Reshaping a minibinder against a cupin protein

The target is a cupin type-2 domain-containing protein, and the site is a patch of loops mixing acidic and hydrophobic side chains.

Target sequence: MPEQKAVVVTRSSDLQTSGGQTEGMIRQNALVDLTDNICASRMIAKPHSSSAIHHHEDQDTIVFAFSGHGAVVSDGGKKRQELAPGDYALIPAYAEHQEVNDGDEEVVWCIVRSGREPKVCNVEDWGKS

Starting binder: MSLEEYLRLIERALERYASTPGNGPAAKRARKEVVRLMRQAFGVAYEELRAGTADPELSAELSRLNREQNELVARKKQQ

Predicted structure:
Amino acid sequence: MPEQKAVVVTRSSDLQTSGGQTEGMIRQNALVDLTDNICASRMIAKPHSSSAIHHHEDQDTIVFAFSGHGAVVSDGGKKRQELAPGDYALIPAYAEHQEVNDGDEEVVWCIVRSGREPKVCNVEDWGKS
Amino acid sequence: MSLEEYLRLIERALERYASTPGNGPAAKRARKEVVRLMRQAFGVAYEELRAGTADPELSAELSRLNREQNELVARKKQQ
């Protein structure tokens, strides 16, 4: 992919579900494979849904909570941090975590990761090796 | 166990997963082994990075193998 000097806009109405999704968790690539430094996607979590437990390899992730009241579970499943609309979270590289929506409303998050495209490594459970 | 040894184990586990027909219990067991090894390998990679001893080529290979796993999972869900 050639590097771009032009401003790129992706319209919300044009977003498409990206591969590998779990039931109730929708990930839509918004700005990927455009620059080496960052990529962006939208996450939509249906009511009463959760992601697999996973990490993003060497990528740091910023979450901006656009709407709804979701949470990030981390630290082996023992730490739950809720995000209200307008909140930001940093999920560091290698940190195992799970996104959850225990509520009755849809949750929408803006996701920015380091790198050209999202990397995901799913794990089976919170276990300690 | 070194990251290089984990990479060899993951390659073999991926071959076993790929060669297991379908997406039934046997395929899921084969996938569980890949997932287990991958988790341990990323743990070692992180520790080496923090210690300043990481080999970028080994880390890149681990990432490529994880992409292969994700592609295999997707293929098996279609068939």

The 79-residue binder meets these loops with its second and third helices. All structures and binding outcomes here come from computation rather than measurement. Each mutant makes substitutions in the best design so far, and they carry forward only if the prediction improves.

Is changing Lys32 to Arg, Asn66 to Gln and Arg67 to Gln likely to hurt the interaction?

Result: Yes, predicted binding falls sharply. The binder shifts, position 66 loses hydrogen bonds to the target's Glu57 and Val120 backbone, and positions 32 and 35 stop resting against target Glu124. No single substitution can take the blame.

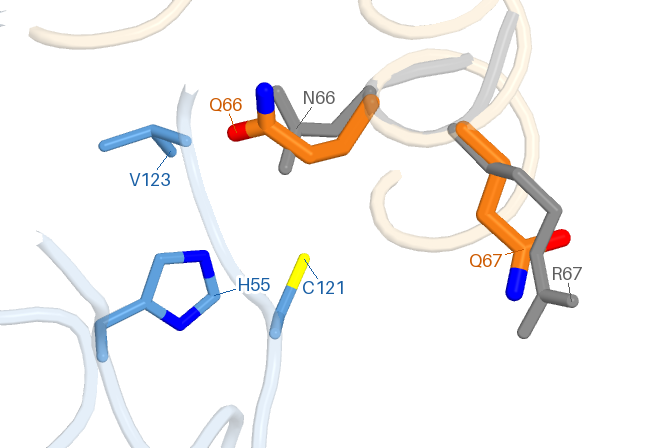
Asn66 to Gln and Arg67 to Gln near target His55, Cys121 and Val123, with the old binder overlaid on the new pose, old side chains gray, new ones orange and target residues blue. Here and below, any dashes link polar atoms that lie close in one sampled model; only those that persist from model to model count as bonds in the text.

Does Ser63 to Pro make a tighter or a looser binder?

Result: Much looser, by prediction, with no reliable binding pose. Proline cannot repeat serine's hydrogen bond to target Glu57, and it may also distort helix 3.

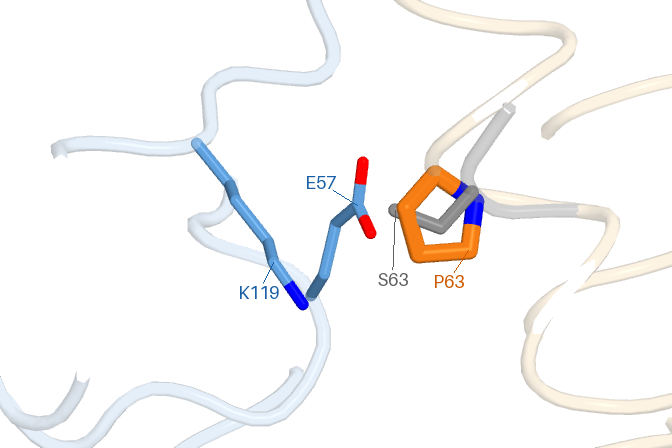
Ser63 to Pro, overlaid on the earlier pose, near target Glu57 and Lys119.

Does Phe42 to Ile make the binder stick better?

Result: No, it is predicted to bind far worse, and its placement becomes uncertain. From helix 2, the phenylalanine ring nestles against target His55, Glu57 and Cys121, a space that shorter, branched isoleucine probably fills poorly.

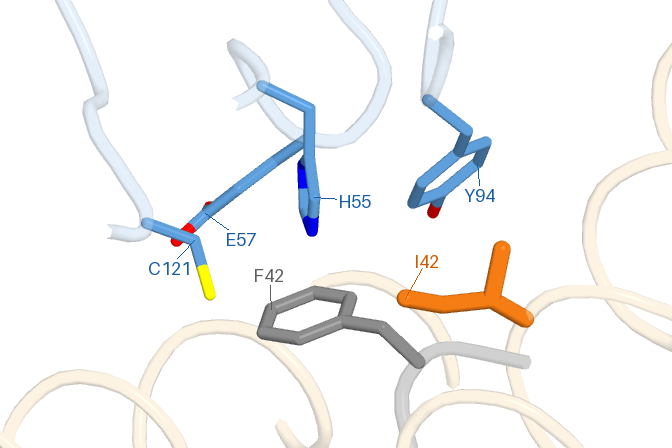
Phe42 to Ile beside target His55, Glu57, Tyr94 and Cys121.

Any binding penalty from Leu49 to Arg?

Result: None; predicted binding improves, and Arg49 is kept. Both side chains lean from helix 2 onto target Tyr94, so the contacts don't explain the gain. A positive charge may suit this acidic site.

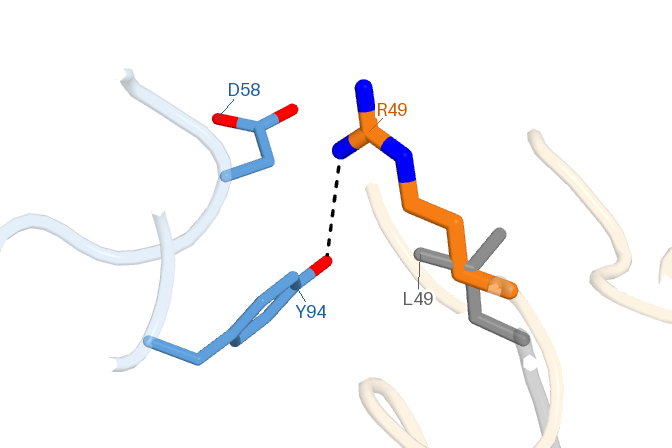
Leu49 to Arg beside target Asp58 and Tyr94.

Is Arg39 to His likely to weaken the interaction?

Result: Yes, a large loss is predicted. On helix 2, arginine forms a salt bridge with target Glu96 and a hydrogen bond to the target's Asp125 backbone. Histidine, shorter and mostly neutral, still touches target Val123, but makes only a hydrogen bond to Glu96 and misses that backbone.

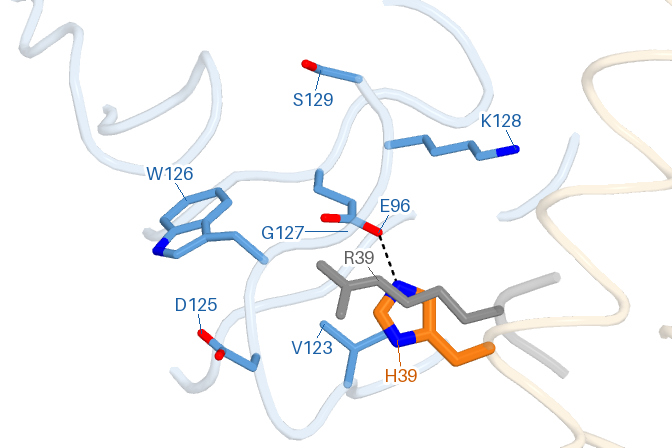
Arg39 to His near target Glu96, Val123 and Asp125.

Compared with the best design so far, is the Tyr46 to Arg mutant tighter or looser?

Result: Neither; expected affinity is about the same, so Tyr46 stays. Either residue lies against target Tyr94, suggesting that arginine's long side chain can stand in for a ring at this helix 2 position.

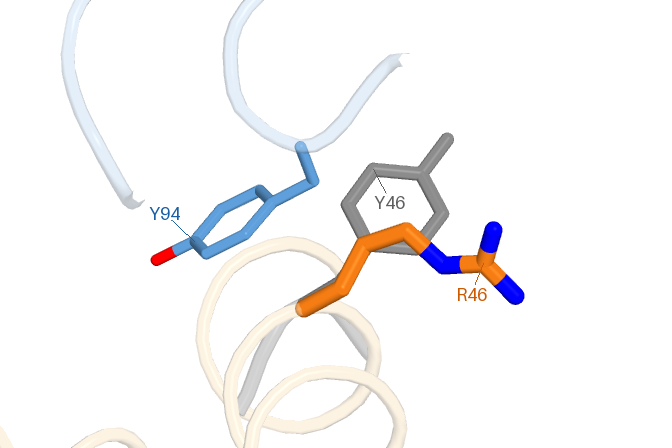
Tyr46 to Arg beside target Tyr94.

Does Ser63 to Asp improve the binder's grip?

Result: No, modelled binding is far worse, and no dependable pose emerges. Serine's partner, target Glu57, is negatively charged, so aspartate plausibly replaces a hydrogen bond with repulsion.

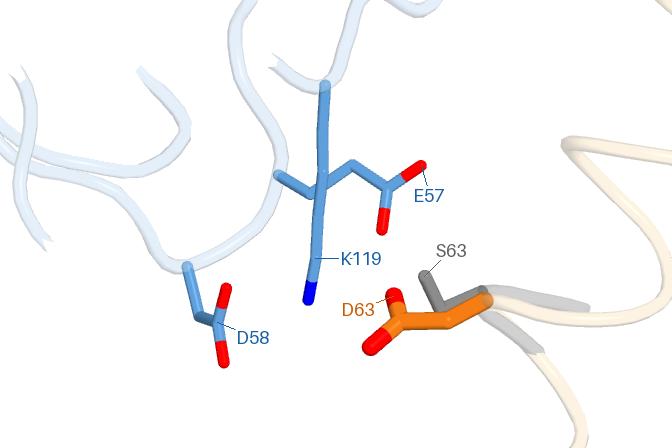
Ser63 to Asp, overlaid on the earlier pose, near target Glu57, Asp58 and Lys119.

Any penalty from Phe42 to His?

Result: Yes, a heavy predicted one, leaving the binder's position unresolved. Phenylalanine by now touches target Tyr94 as well as His55, Glu57 and Cys121. Histidine is also aromatic, but perhaps too small and polar to replace it.

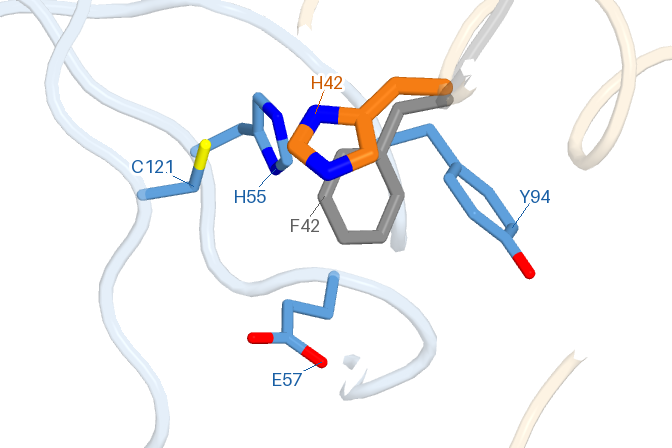
Phe42 to His, overlaid on the earlier pose, among target His55, Glu57, Tyr94 and Cys121.

Would combining Lys32 to Ala, Arg49 to Lys and Ser63 to Arg hurt binding?

Result: Yes, severely in the prediction, which finds no convincing complex. The original residues meet target Glu124, Tyr94 and Glu57, respectively. Arginine could complement Glu57's charge yet be too bulky for serine's place, though this mutant cannot separate the three effects.

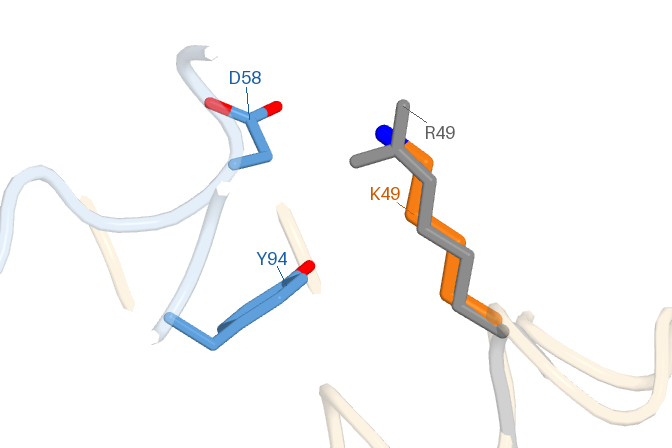
Arg49 to Lys, overlaid on the earlier pose, near target Asp58 and Tyr94.

Is the binder tighter or looser with Arg39 to Tyr?

Result: Far looser, as computed, with no trustworthy pose. Tyrosine lacks the charge for a salt bridge to target Glu96, and its rigid ring may be unable to follow arginine's path to the target's Asp125 backbone.

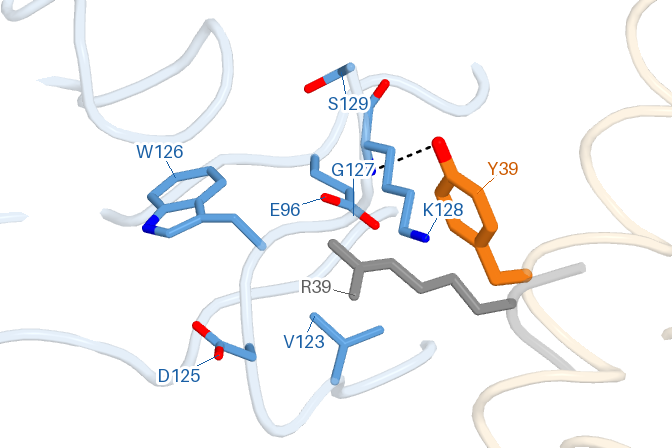
Arg39 to Tyr near target Glu96, Val123 and Asp125.

Does Phe42 to Leu help the binder hold on?

Result: No, predicted binding drops steeply, and the binder cannot be placed reliably. Leucine is hydrophobic too, so the surface around target His55 and Cys121 seems to need the size and flat shape of phenylalanine.

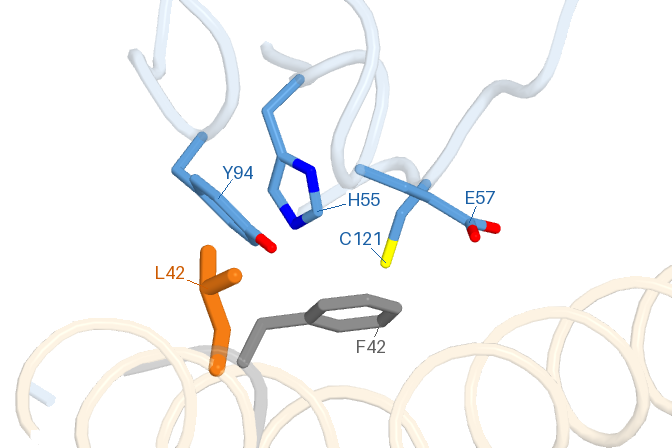
Phe42 to Leu, overlaid on the earlier pose, among target His55, Glu57, Tyr94 and Cys121.

Any cost to combining Arg39 to Asn, Tyr46 to Ile and Arg49 to Trp?

Result: Yes, a large computed cost. Asn39 bonds to the target backbone at Asn122 and Glu124, but the salt bridge to Glu96 is gone. Ile46 and Trp49 still meet target Tyr94, while binder Phe42 loses it. In the shifted pose, binder Arg31 and Arg67 gain salt bridges to target Glu23 and Glu117, apparently too little compensation.

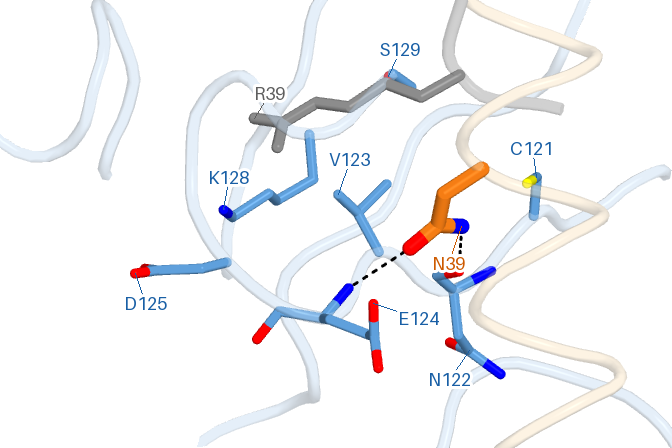
Arg39 to Asn near target Asn122, Val123, Glu124 and Lys128.

Are Arg31 to Lys, Arg67 to Lys and Ala74 to Glu together likely to harm the interaction?

Result: No, they are predicted to help, and all three are kept. None of these positions held a steady target contact in the preceding best design. Now Lys67 on helix 3 forms a salt bridge with target Glu117, Glu74 grazes target Gly20, and Lys31 remains unengaged. The bridge is a plausible cause, but it is not tested alone.

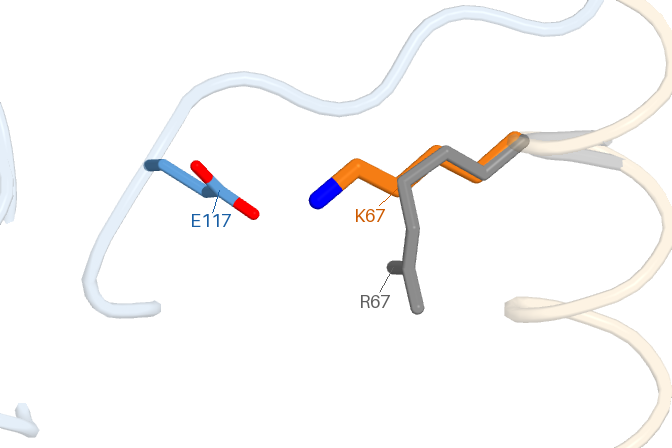
Arg67 to Lys beside target Glu117.

Do Val35 to Tyr, Arg39 to Tyr and Ser63 to Trp tighten or loosen binding?

Result: They loosen it greatly in the model, leaving no credible pose. Bulky rings replace valine's packing against target Val123 and Glu124, arginine's bridge to Glu96 and serine's bond to Glu57. Tyr39 was very costly alone and might suffice to explain this.

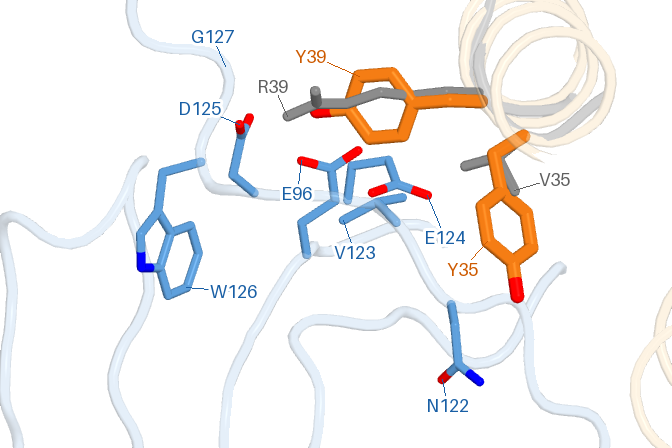
Arg39 to Tyr and Val35 to Tyr, overlaid on the earlier pose, near target Glu96, Val123 and Glu124.

Does Asn66 to Gln on its own make the binder stick better?

Result: No, predicted binding is worse. Glutamine still touches target Glu57 and Cys121 from helix 3, but loses the hydrogen bonds to Glu57 and the Val120 backbone. Its extra carbon probably carries the amide out of position.

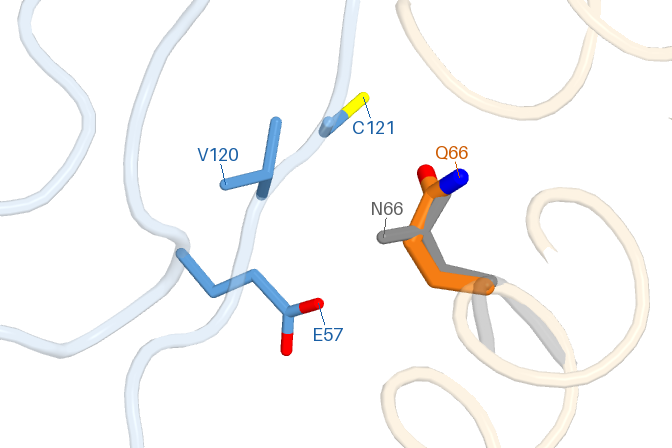
Asn66 to Gln beside target Glu57, Val120 and Cys121.

Any binding penalty from Arg8 to Ala?

Result: None is predicted, and no bonus either, so Arg8 stays. This helix 1 position makes no lasting contact with the target in either form.

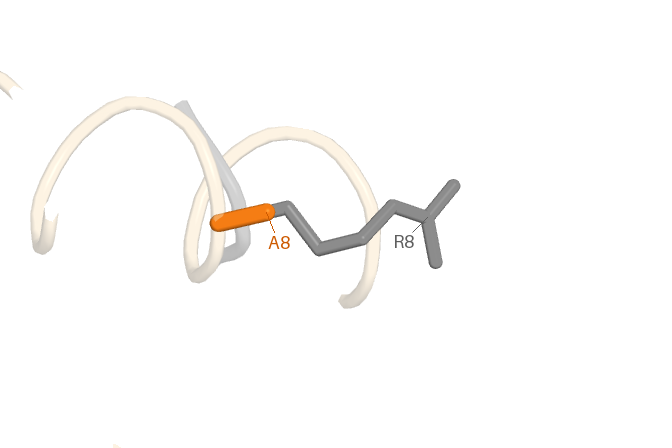
Arg8 to Ala, with no target residue close enough to draw.

Would Phe42 to Ile, Ala45 to Lys and Glu74 to Ile damage the interaction?

Result: Yes, expected binding is far weaker, and the pose is uncertain. Ala45 and Glu74 only brush target Tyr94 and Gly20, respectively. Losing the Phe42 ring is the likeliest cause, since isoleucine there was already very costly alone.

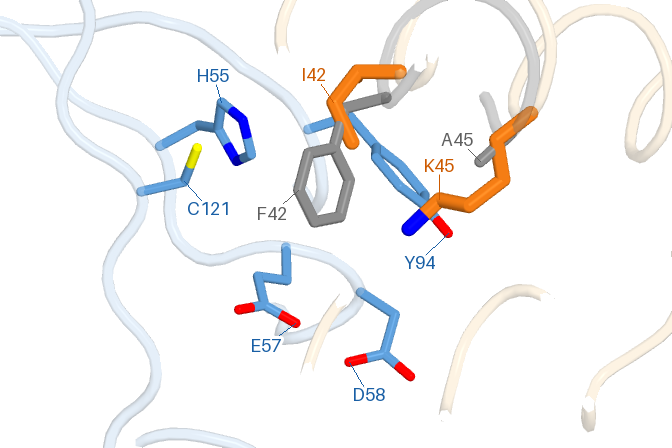
Phe42 to Ile and Ala45 to Lys, overlaid on the earlier pose, near target His55, Glu57, Tyr94 and Cys121.

Is the Arg49 to Trp mutant a tighter or a looser binder?

Result: Looser, by prediction. In the best design so far, Arg49 both rests on target Tyr94 and donates a hydrogen bond to the target's Asp58 backbone. Tryptophan keeps only the packing, which suggests that the polar tip of arginine matters.

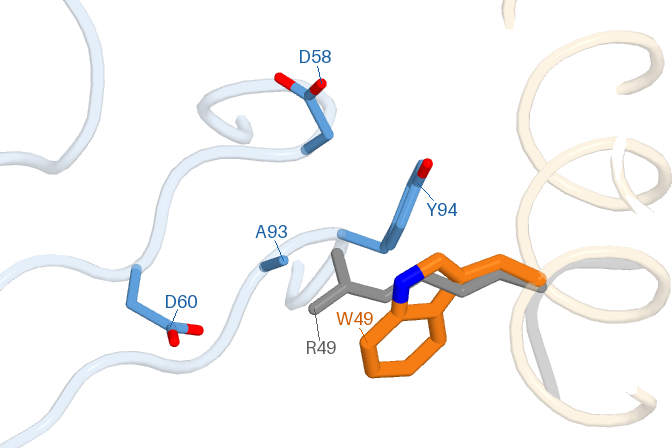
Arg49 to Trp near target Asp58 and Tyr94.

The best design overall carries Arg31 to Lys, Leu49 to Arg, Arg67 to Lys and Ala74 to Glu. It is predicted to bind far better than the starting design, with a confidently modelled interface.

Final sequence: MSLEEYLRLIERALERYASTPGNGPAAKRAKKEVVRLMRQAFGVAYEERRAGTADPELSAELSRLNKEQNELVERKKQQ

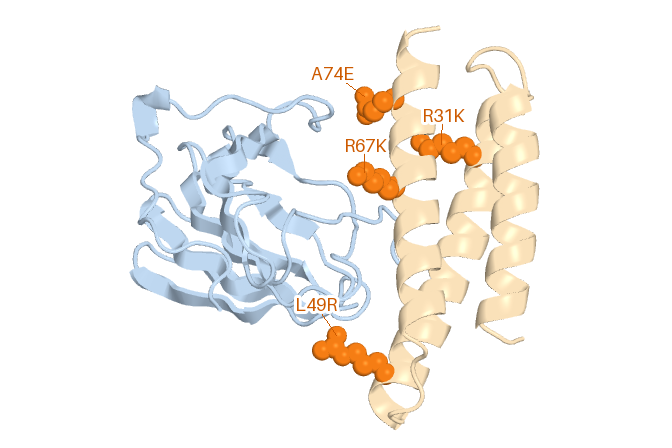
The final complex, with the target pale blue, the binder pale orange and side chains that differ from the start as orange spheres.

On binder helix 2, the predictions favor a large, flat, nonpolar phenylalanine at 42 and an arginine at 39 that reaches both target Glu96 and the nearby backbone. Val35 and Met38 add packing against target Val123 and Cys121. Beside target Tyr94, position 49 does better with arginine than with leucine or tryptophan, while 46 accepts tyrosine or arginine.

On helix 3, they favor short hydrogen-bonding side chains: Ser63 and Asn66 for target Glu57, and Asn66 with the unvaried Asn70 for the target's Val120 backbone. Lysine at 67, facing target Glu117, may add to this. The substitutions to avoid are smaller or more polar residues at 42, neutral rings at 39, a longer amide at 66, and proline, aspartate or probably anything bulky at 63.